The surface of the enamine deaminase RidA from Pseudomonadota that the minibinder covered comprised a strand near the N terminus, nearby loops, a short helical stretch, and the C-terminal strand and tail. All structures and effects on binding described here were computed, and none was tested by experiment.

Target sequence: MVGGHLLYSPVVTLEGARLVFVSGLLARDRDGNIIGKGDMGAQIRQVGENLRTALAAAGASLDDLVRTTTYVTDIEEFFRHVDARQEYFGRALPTSTTVEVRRLSHPEFLVEVEAFAALPAG

Starting binder, 91 residues: DDDDDVELLELADEDDDDDGTAVALKARVRSSGSDNIYDITVRRYEEGSRARYRVRIIRLTPGLPPQLIGIKFFDDLASVRAAVREFARER

Structure prediction before any mutation:
């Protein structure tokens, strides 16, 4: 926050929106392989691309994000990757929570992101 | 000079951005009672023969990061223009 690079908004209000809910995404490719073992930056980018793909299936883009919740195994390492975080999760200025957890669903996963997006109502 | 601090920008029909999203309108509103500036971006969504519009309002306050303060959806551009003018009058 200090230093001029805010990746989130404290509050967002929505009116007339259709909500898109994205389950927690992990750093695996389309074949199910774990990507970027031991490499937080690589995992952030893989999760980000998975988010882009999931949103696209609902007709949404990263620009439509309104909420993210991020679970990480090393929060200081995660925060070092400002560019990737801003590119995939922060550009839309969503509301956001990031927390450090003991582990994710597999020990090789370093980051998991769940998200909400907003589209025009039908 | 009651409306000098409220600057209604021209509507712009801009070409594609990086995501292939069509931007239907941009506006900037300057608050009369503060140093706040509001950037308003309108995105057009097309689905078949139907268009819908998303209005995003970002507040810019000197010394603070940008803050998304509102997202509203409208069925037509006339409603968007009316909402932007109403928002500007309230600032």
């Amino acid at each position: 926050m200090v230093g001029g690079h805010l990746l989130y908004s404290p509050v967002v209000t929505l009116e007339g929106a259709r909500l898109v809910f994205v389950s927690g995404l992990l750093a695996r490719d389309r074949d199910g392989n774990i990507i970027g073992k031991g490499d937080m930056g690589a995992q952030i980018r893989q999760v980000g691309e998975n988010l882009r793909t999931a949103l696209a299936a609902a007709g949404a883009s990263l620009d439509d994000l309104v909420r993210t919740t991020t679970y990480v195994t090393d929060i200081e390492e995660f925060f070092r990757h400002v560019d990737a975080r801003q590119e995939y999760f922060g550009r839309a200025l969503p509301t956001s929570t990031t927390v450090e957890v003991r582990r994710l669903s597999h020990p090789e996963f370093l980051v998991e992101v769940e998200a909400f997006a907003a589209l025009p109502a039908g | 000079d009651d409306d000098d601090d409220v600057e209604l920008l021209e509507l712009a029909d801009e070409d594609d951005d990086d995501d292939g999203t069509a931007v239907a309108l941009k506006a900037r509103v300057r608050s009369s009672g503060s140093d706040n500036i509001y950037d308003i971006t309108v995105r057009r969504y097309e689905e078949g023969s139907r268009a819908r519009y998303r209005v995003r309002i970002i507040r810019l306050t000197p010394g603070l990061p940008p803050q998304l303060i509102g997202i509203k959806f409208f069925d037509d551009l006339a409603s968007v223009r009316a909402a932007v003018r109403e928002f500007a009058r309230e600032r």

Each trial made one or more substitutions in the best design so far and was compared with that design. Substitutions always refer to the binder, and residues of RidA are identified as the target's. At the outset, the binder could not be placed reliably on the target.

Trial 1 made L68V in strand 5 and left predicted binding essentially unchanged. Neither leucine nor the smaller valine gave a well-defined complex, so there were no contacts to compare. The starting design was kept.

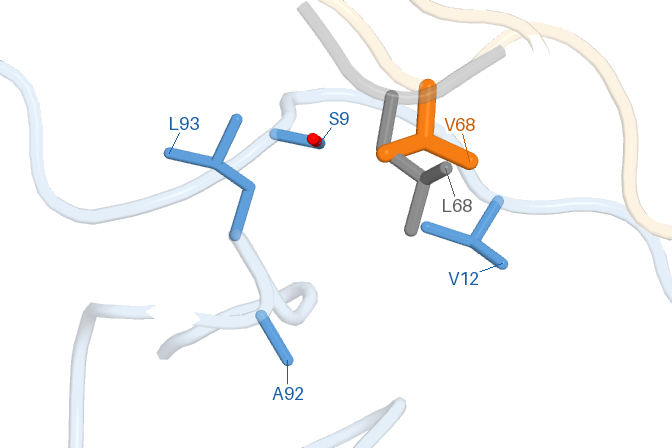
L68V near target S9, V12, A92 and L93, with the old side chain in gray, the new one in orange and target residues in blue. Throughout, dashed lines are the polar contacts of just the one model drawn; the text goes by what most predictions agree on, which may be fewer bonds.

In trial 2, I71S in the same strand was disfavored by the calculation and was dropped. Serine is less hydrophobic than isoleucine and less inclined to form strands, which may have mattered, but neither design was placed firmly enough for contacts to explain the result.

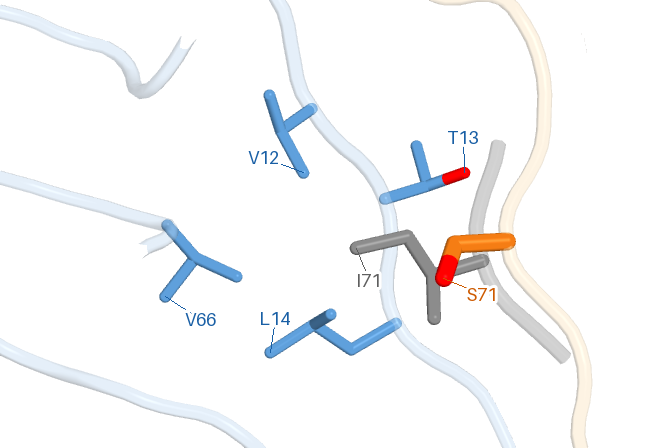
I71S with target V12, T13, L14 and V66.

Trial 3 introduced G70H, also in strand 5, and the variant was predicted to bind far more tightly. The binder now took up a defined position, in which H70 hydrogen-bonded to the backbone of target T13 and to the side chains of target T13 and E15, while resting against both residues. Glycine has no side chain and tends to destabilize sheets, so histidine plausibly both steadied the strand and supplied a partner for these polar groups. This became the best design so far.

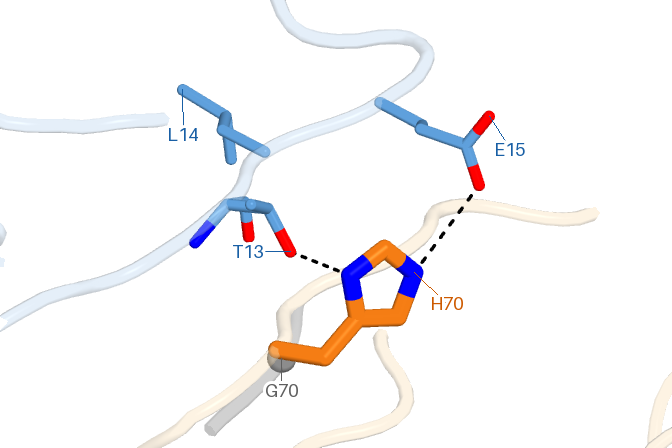
G70H with target T13, L14 and E15.

Trial 4 combined R50S and R52H in strand 4 with F73D in strand 5, and was strongly disfavored. Beforehand, R50 and R52 had hydrogen-bonded to the target backbone at G122 and A121, respectively, and R52 had touched target P120. F73 had paired its backbone with target E15 and nestled among target G16, A17, A118, L119 and P120. The variant had no dependable binding mode and was discarded. Aspartate would suit that nonpolar patch poorly, although its effect could not be separated from the loss of the arginines.

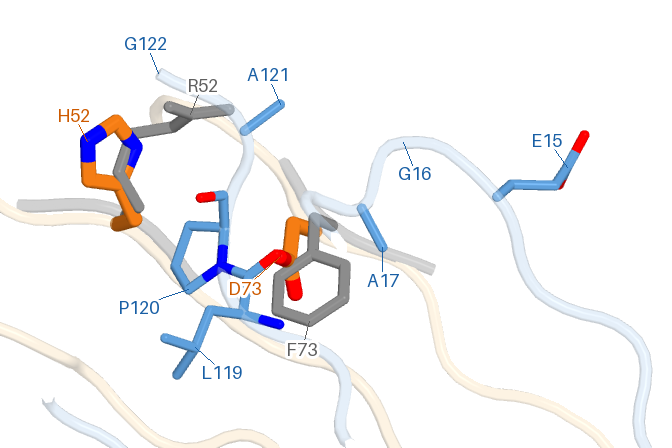
F73D and R52H, overlaid on the earlier design's pose, with target E15 to A17 and L119 to G122.

Trial 5 repeated L68V, now alongside H70, with no appreciable change in predicted binding. Like leucine, valine made a backbone hydrogen bond to target S9 and lay against target V12 and L93, suggesting that the shorter side chain sufficed there. Binder R56 lost its hydrogen bond to the backbone of target A92. Leucine was retained.

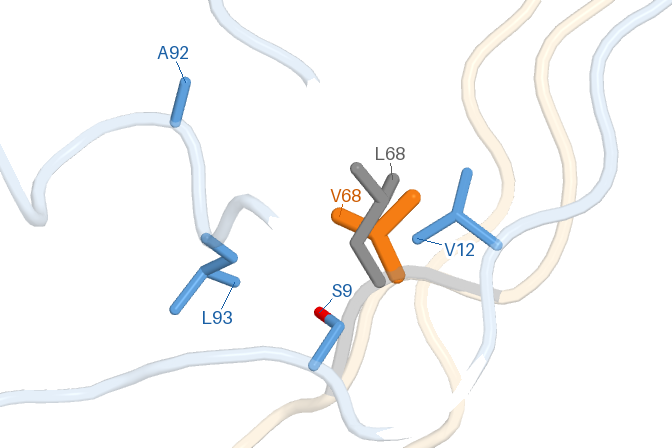
L68V with target S9, V12, A92 and L93.

In trial 6, E46I and E47V in strand 3 were favored by the calculation. Position 46 had no persistent target contact before or after. E47 had only grazed target R18 and P120, whereas valine settled against that proline, and binder R52 gave up its hydrogen bond to the backbone of target A121. A nonpolar partner for the proline ring may have helped, as may the preference of both new residues for strands, but neither substitution was tested alone. Both were carried forward.

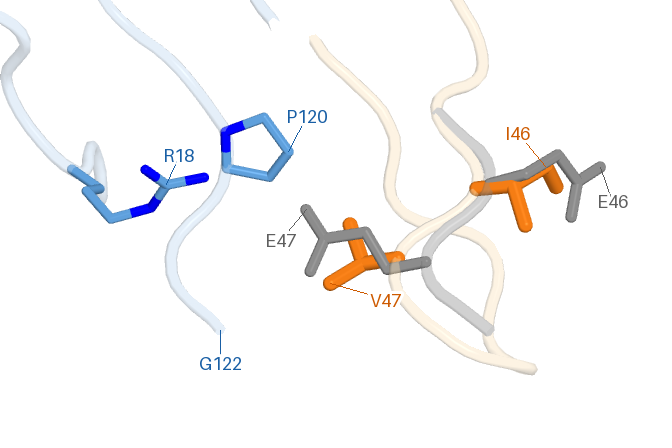
E47V and E46I with target R18, P120 and G122.

Trial 7 brought together R56Y in strand 4, P65T in a loop and Q67W in strand 5, giving a design predicted to bind far more weakly. R56 had touched target A92 and hydrogen-bonded to its backbone, P65 had met target H5 and L6, and Q67 had lain against target P10. Afterward the binder's placement was uncertain. Losing these contacts or accommodating two bulky rings could have been responsible, and none of the substitutions was kept.

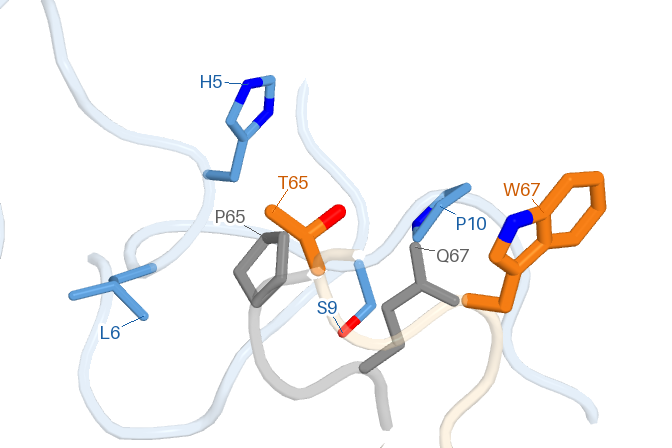
Q67W and P65T, overlaid on the earlier design's pose, with target H5, L6, S9 and P10.

Trial 8, with Y45T in strand 3 and I58M in strand 4, was heavily disfavored. Y45 had combined a hydrogen bond to target D64 with packing against target P120, and I58 had contacted target L93. No reliable complex emerged for the variant, which was set aside. Threonine was probably too short to fill both roles of tyrosine, although the more flexible methionine may also have contributed.

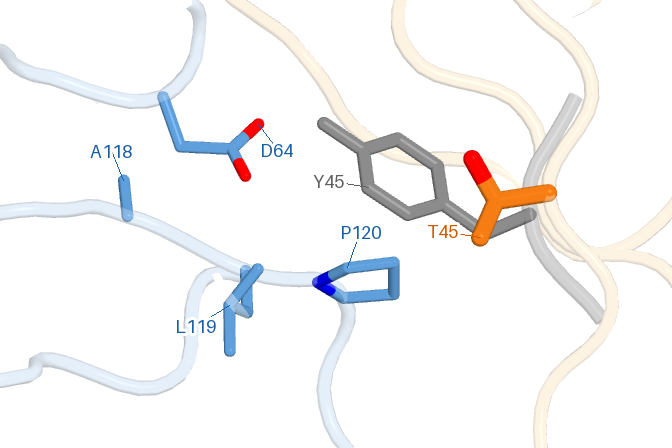
Y45T with target D64, A118, L119 and P120.

With L68I in trial 9, the binder was predicted to bind more weakly. Isoleucine touched target V11 in place of V12 and L93, and the backbone hydrogen bond to target S9 disappeared. Binder V47 also parted from target P120, and binder R56 lost its bond to target A92. Separation of the like charges of binder D19 and target D63 did not compensate. Since valine is also beta-branched and had been tolerated, the particular shape of isoleucine seemed a likelier cause than branching alone. L68 stayed.

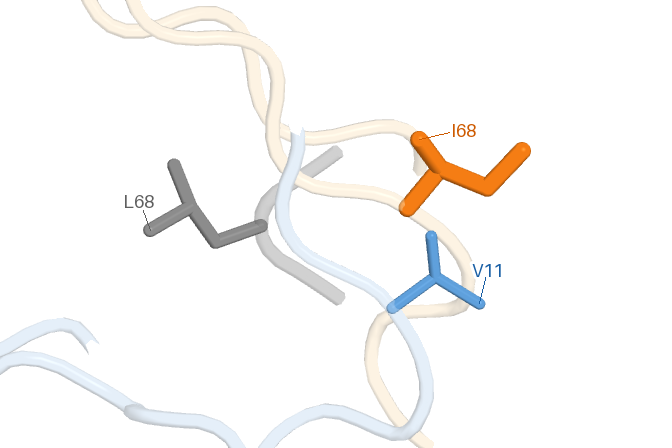
L68I with target V11, the earlier binder superimposed on the new pose.

Trial 10 paired R54K in strand 4 with K72V in strand 5, and the calculation disfavored the result. R54 had formed salt bridges with target D63 and D64 and a hydrogen bond to the backbone of the former, whereas lysine kept only the bridge to target D64. V72 still touched target E15 but could not pair with its charge. The bridge from binder R43 to target D63 and the contact of binder I58 with target L93 were lost too. Poorer pairing with the target's acidic residues was a plausible cause, and both substitutions were dropped.

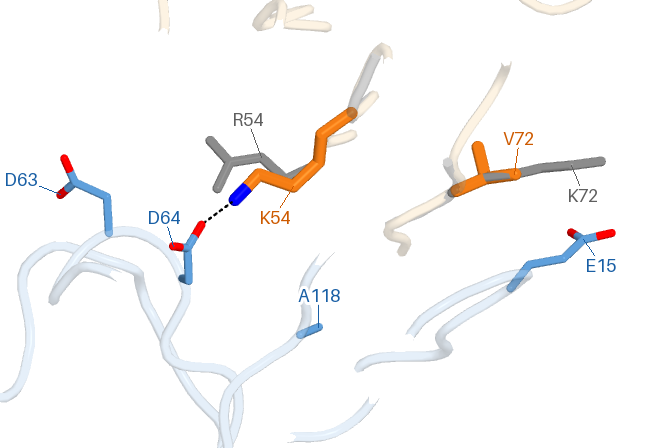
R54K and K72V with target E15, D63, D64 and A118.

In trial 11, the loop substitutions D15P and T21Q, together with V84I in helix 1, made little difference to predicted binding. None of these positions engaged the target consistently in either design. Binder I58 lost its contact with target L93 at no evident net cost, and the best design so far was unchanged.

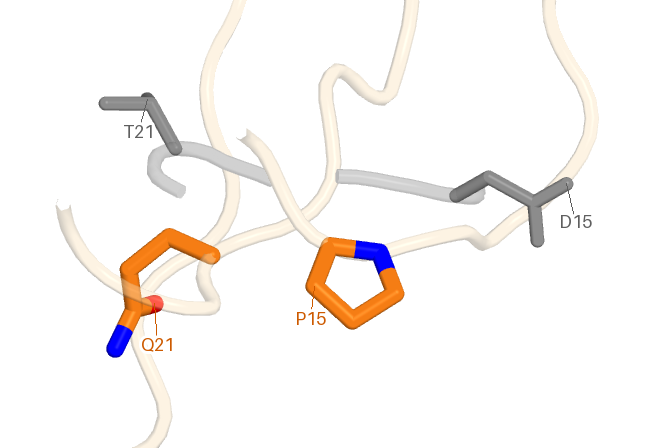
T21Q and D15P, the earlier binder superimposed on the new pose, with no target residue near enough to draw.

Trial 12 introduced R56W in strand 4 and F73W in strand 5, and the variant was predicted to bind much more weakly. It lacked a defined position, whereas R56 had bonded to the backbone of target A92 and F73 had fitted between the target's G16–A17 loop and A118–P120 segment. Tryptophan may have been too large for that space, or a poor replacement for arginine as a hydrogen-bond donor. Neither substitution was adopted.

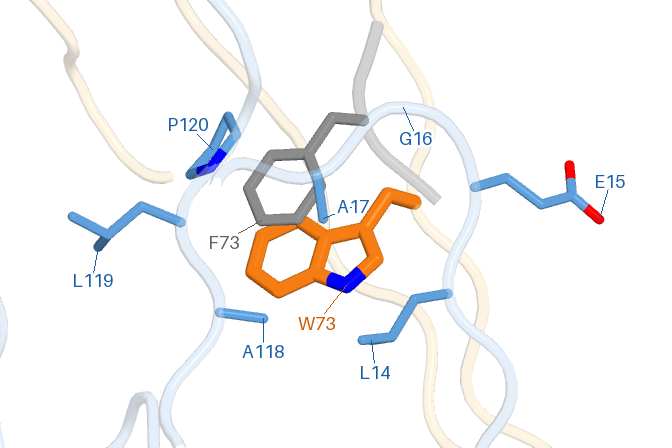
F73W with target L14 to A17 and A118 to P120.

Trial 13 made the loop substitution S32A, which was neutral in the calculation and was not retained. Neither serine nor alanine made lasting contact with the target. Binder D19 no longer sat near target D63, but relief of this possible repulsion brought no clear gain.

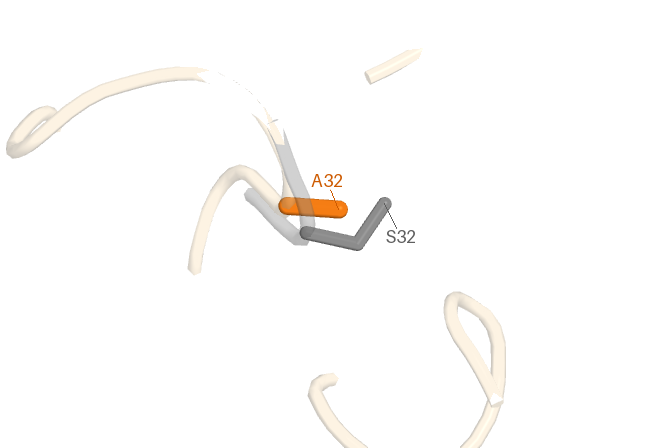
S32A, with no target residue near enough to draw.

In trial 14, V47I in strand 3 was combined with F73W in strand 5, and the pair was strongly disfavored. V47 and F73 had both leaned on target P120, and with both enlarged the binder could no longer be positioned with confidence. The presence of F73W in two such variants suggested crowding at position 73, though it was never tested alone. Valine and phenylalanine remained.

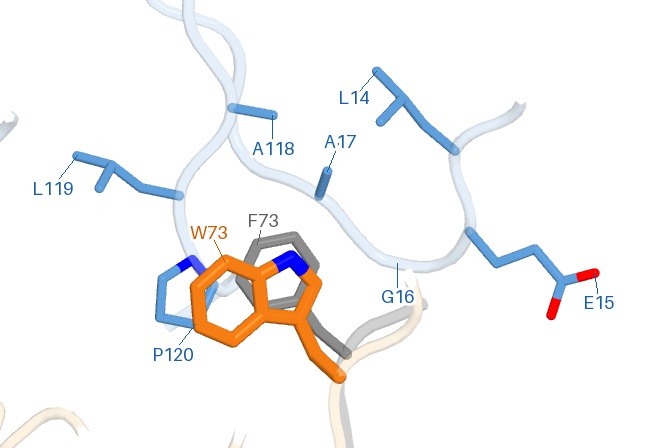
F73W beside target L14 to A17 and A118 to P120.

Trial 15 made L8G and L64E in loops and V80A in helix 1, and this design was predicted to bind more tightly. None of the three positions held a stable target contact before or after. Elsewhere, binder D19 moved away from the like charge of target D63, and binder I71 ceased to touch target V12. The contacts did not explain the gain, particularly as the same charge separation had accompanied no improvement in trial 13. All three substitutions were carried forward.

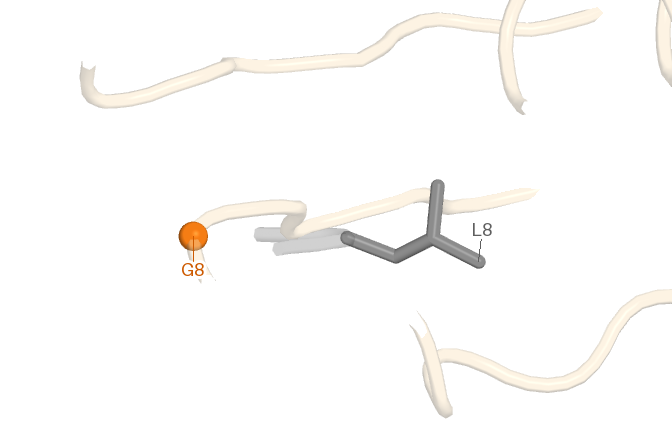
L8G, the earlier binder superimposed on the new pose, with no target residue near enough to draw.

Trial 16 joined A51P in strand 4 to L68V in strand 5, and predicted binding stayed about level. Position 51 had no sustained target contact, and valine again preserved the interactions with target S9, V12 and L93. Binder R56 exchanged its bond to target A92 for a salt bridge and a hydrogen bond to the backbone of target D63, while binder P65 gained contact with target L6. The variant was not taken further.

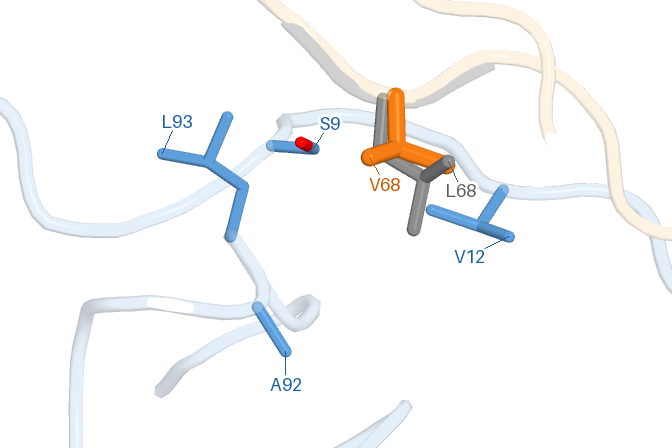
L68V beside target S9, V12, A92 and L93.

In trial 17, L68F was disfavored by the calculation. Phenylalanine lay against target V11 and T13, giving up leucine's interactions with target S9, V12 and L93. Neighboring binder I69 lost a hydrogen bond to target T13, paired its backbone with target V11 and touched target S9 and V12. Binder V47 and Q67 separated from target P120 and P10, respectively. These changes suggested that the larger ring shifted strand 5 along the target, and leucine was kept.

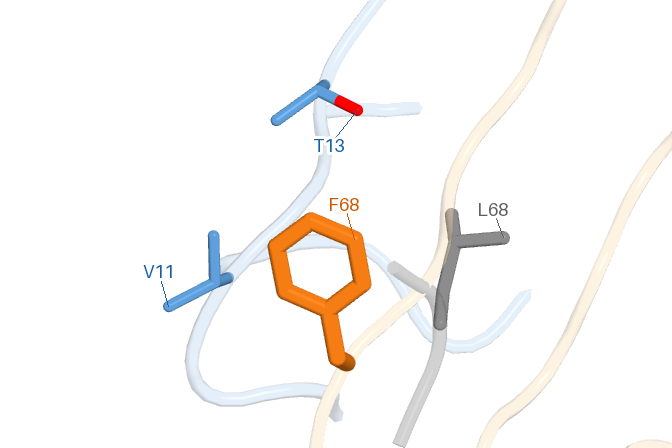
L68F with target V11 and T13, the earlier binder superimposed on the new pose.

The best design overall was that of trial 15. It carried L8G, E46I, E47V, L64E, G70H and V80A, had a confidently modeled interface, and was predicted to bind far more tightly than the starting design.

Final binder: DDDDDVEGLELADEDDDDDGTAVALKARVRSSGSDNIYDITVRRYIVGSRARYRVRIIRLTPGEPPQLIHIKFFDDLASARAAVREFARER

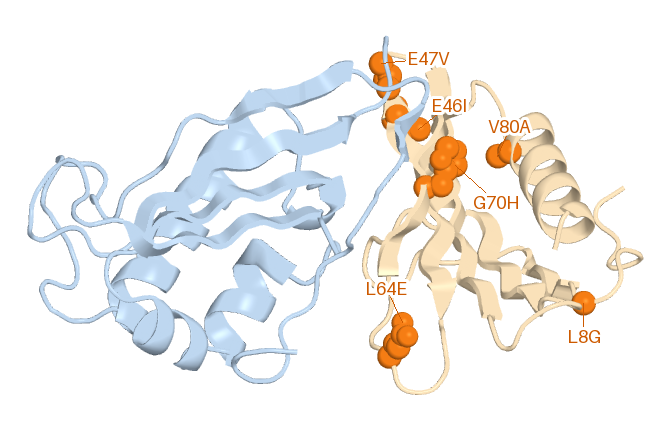
The final complex, with the target in pale blue, the binder in pale orange and side chains that differ from the start as orange spheres.

Taken together, the predictions favored a binder whose strand 5 paired with the target backbone at T13 and E15 through binder I69, I71 and F73. Along this strand they favored histidine over glycine at position 70, the only single substitution to give a large gain, for its hydrogen bonding to target T13. Lysine at position 72 complemented target E15. Nonpolar contacts were best served by closely fitting side chains: leucine or valine at 68 against target V12 and L93, phenylalanine at 73 in the patch around target A17 and A118–P120, and valine at 47 on target P120. The target's acidic D63 and D64 were matched by binder R43 and R54, with binder Y45 hydrogen-bonding to target D64 and binder R56 reaching the backbone of target A92.

The calculations argued against serine at binder position 71 and against isoleucine or phenylalanine at 68. On the less direct evidence of combined substitutions, they also disfavored aspartate or tryptophan at 73, aromatic residues at 56, a short side chain at 45, and changes that removed salt bridges to the target's acidic residues.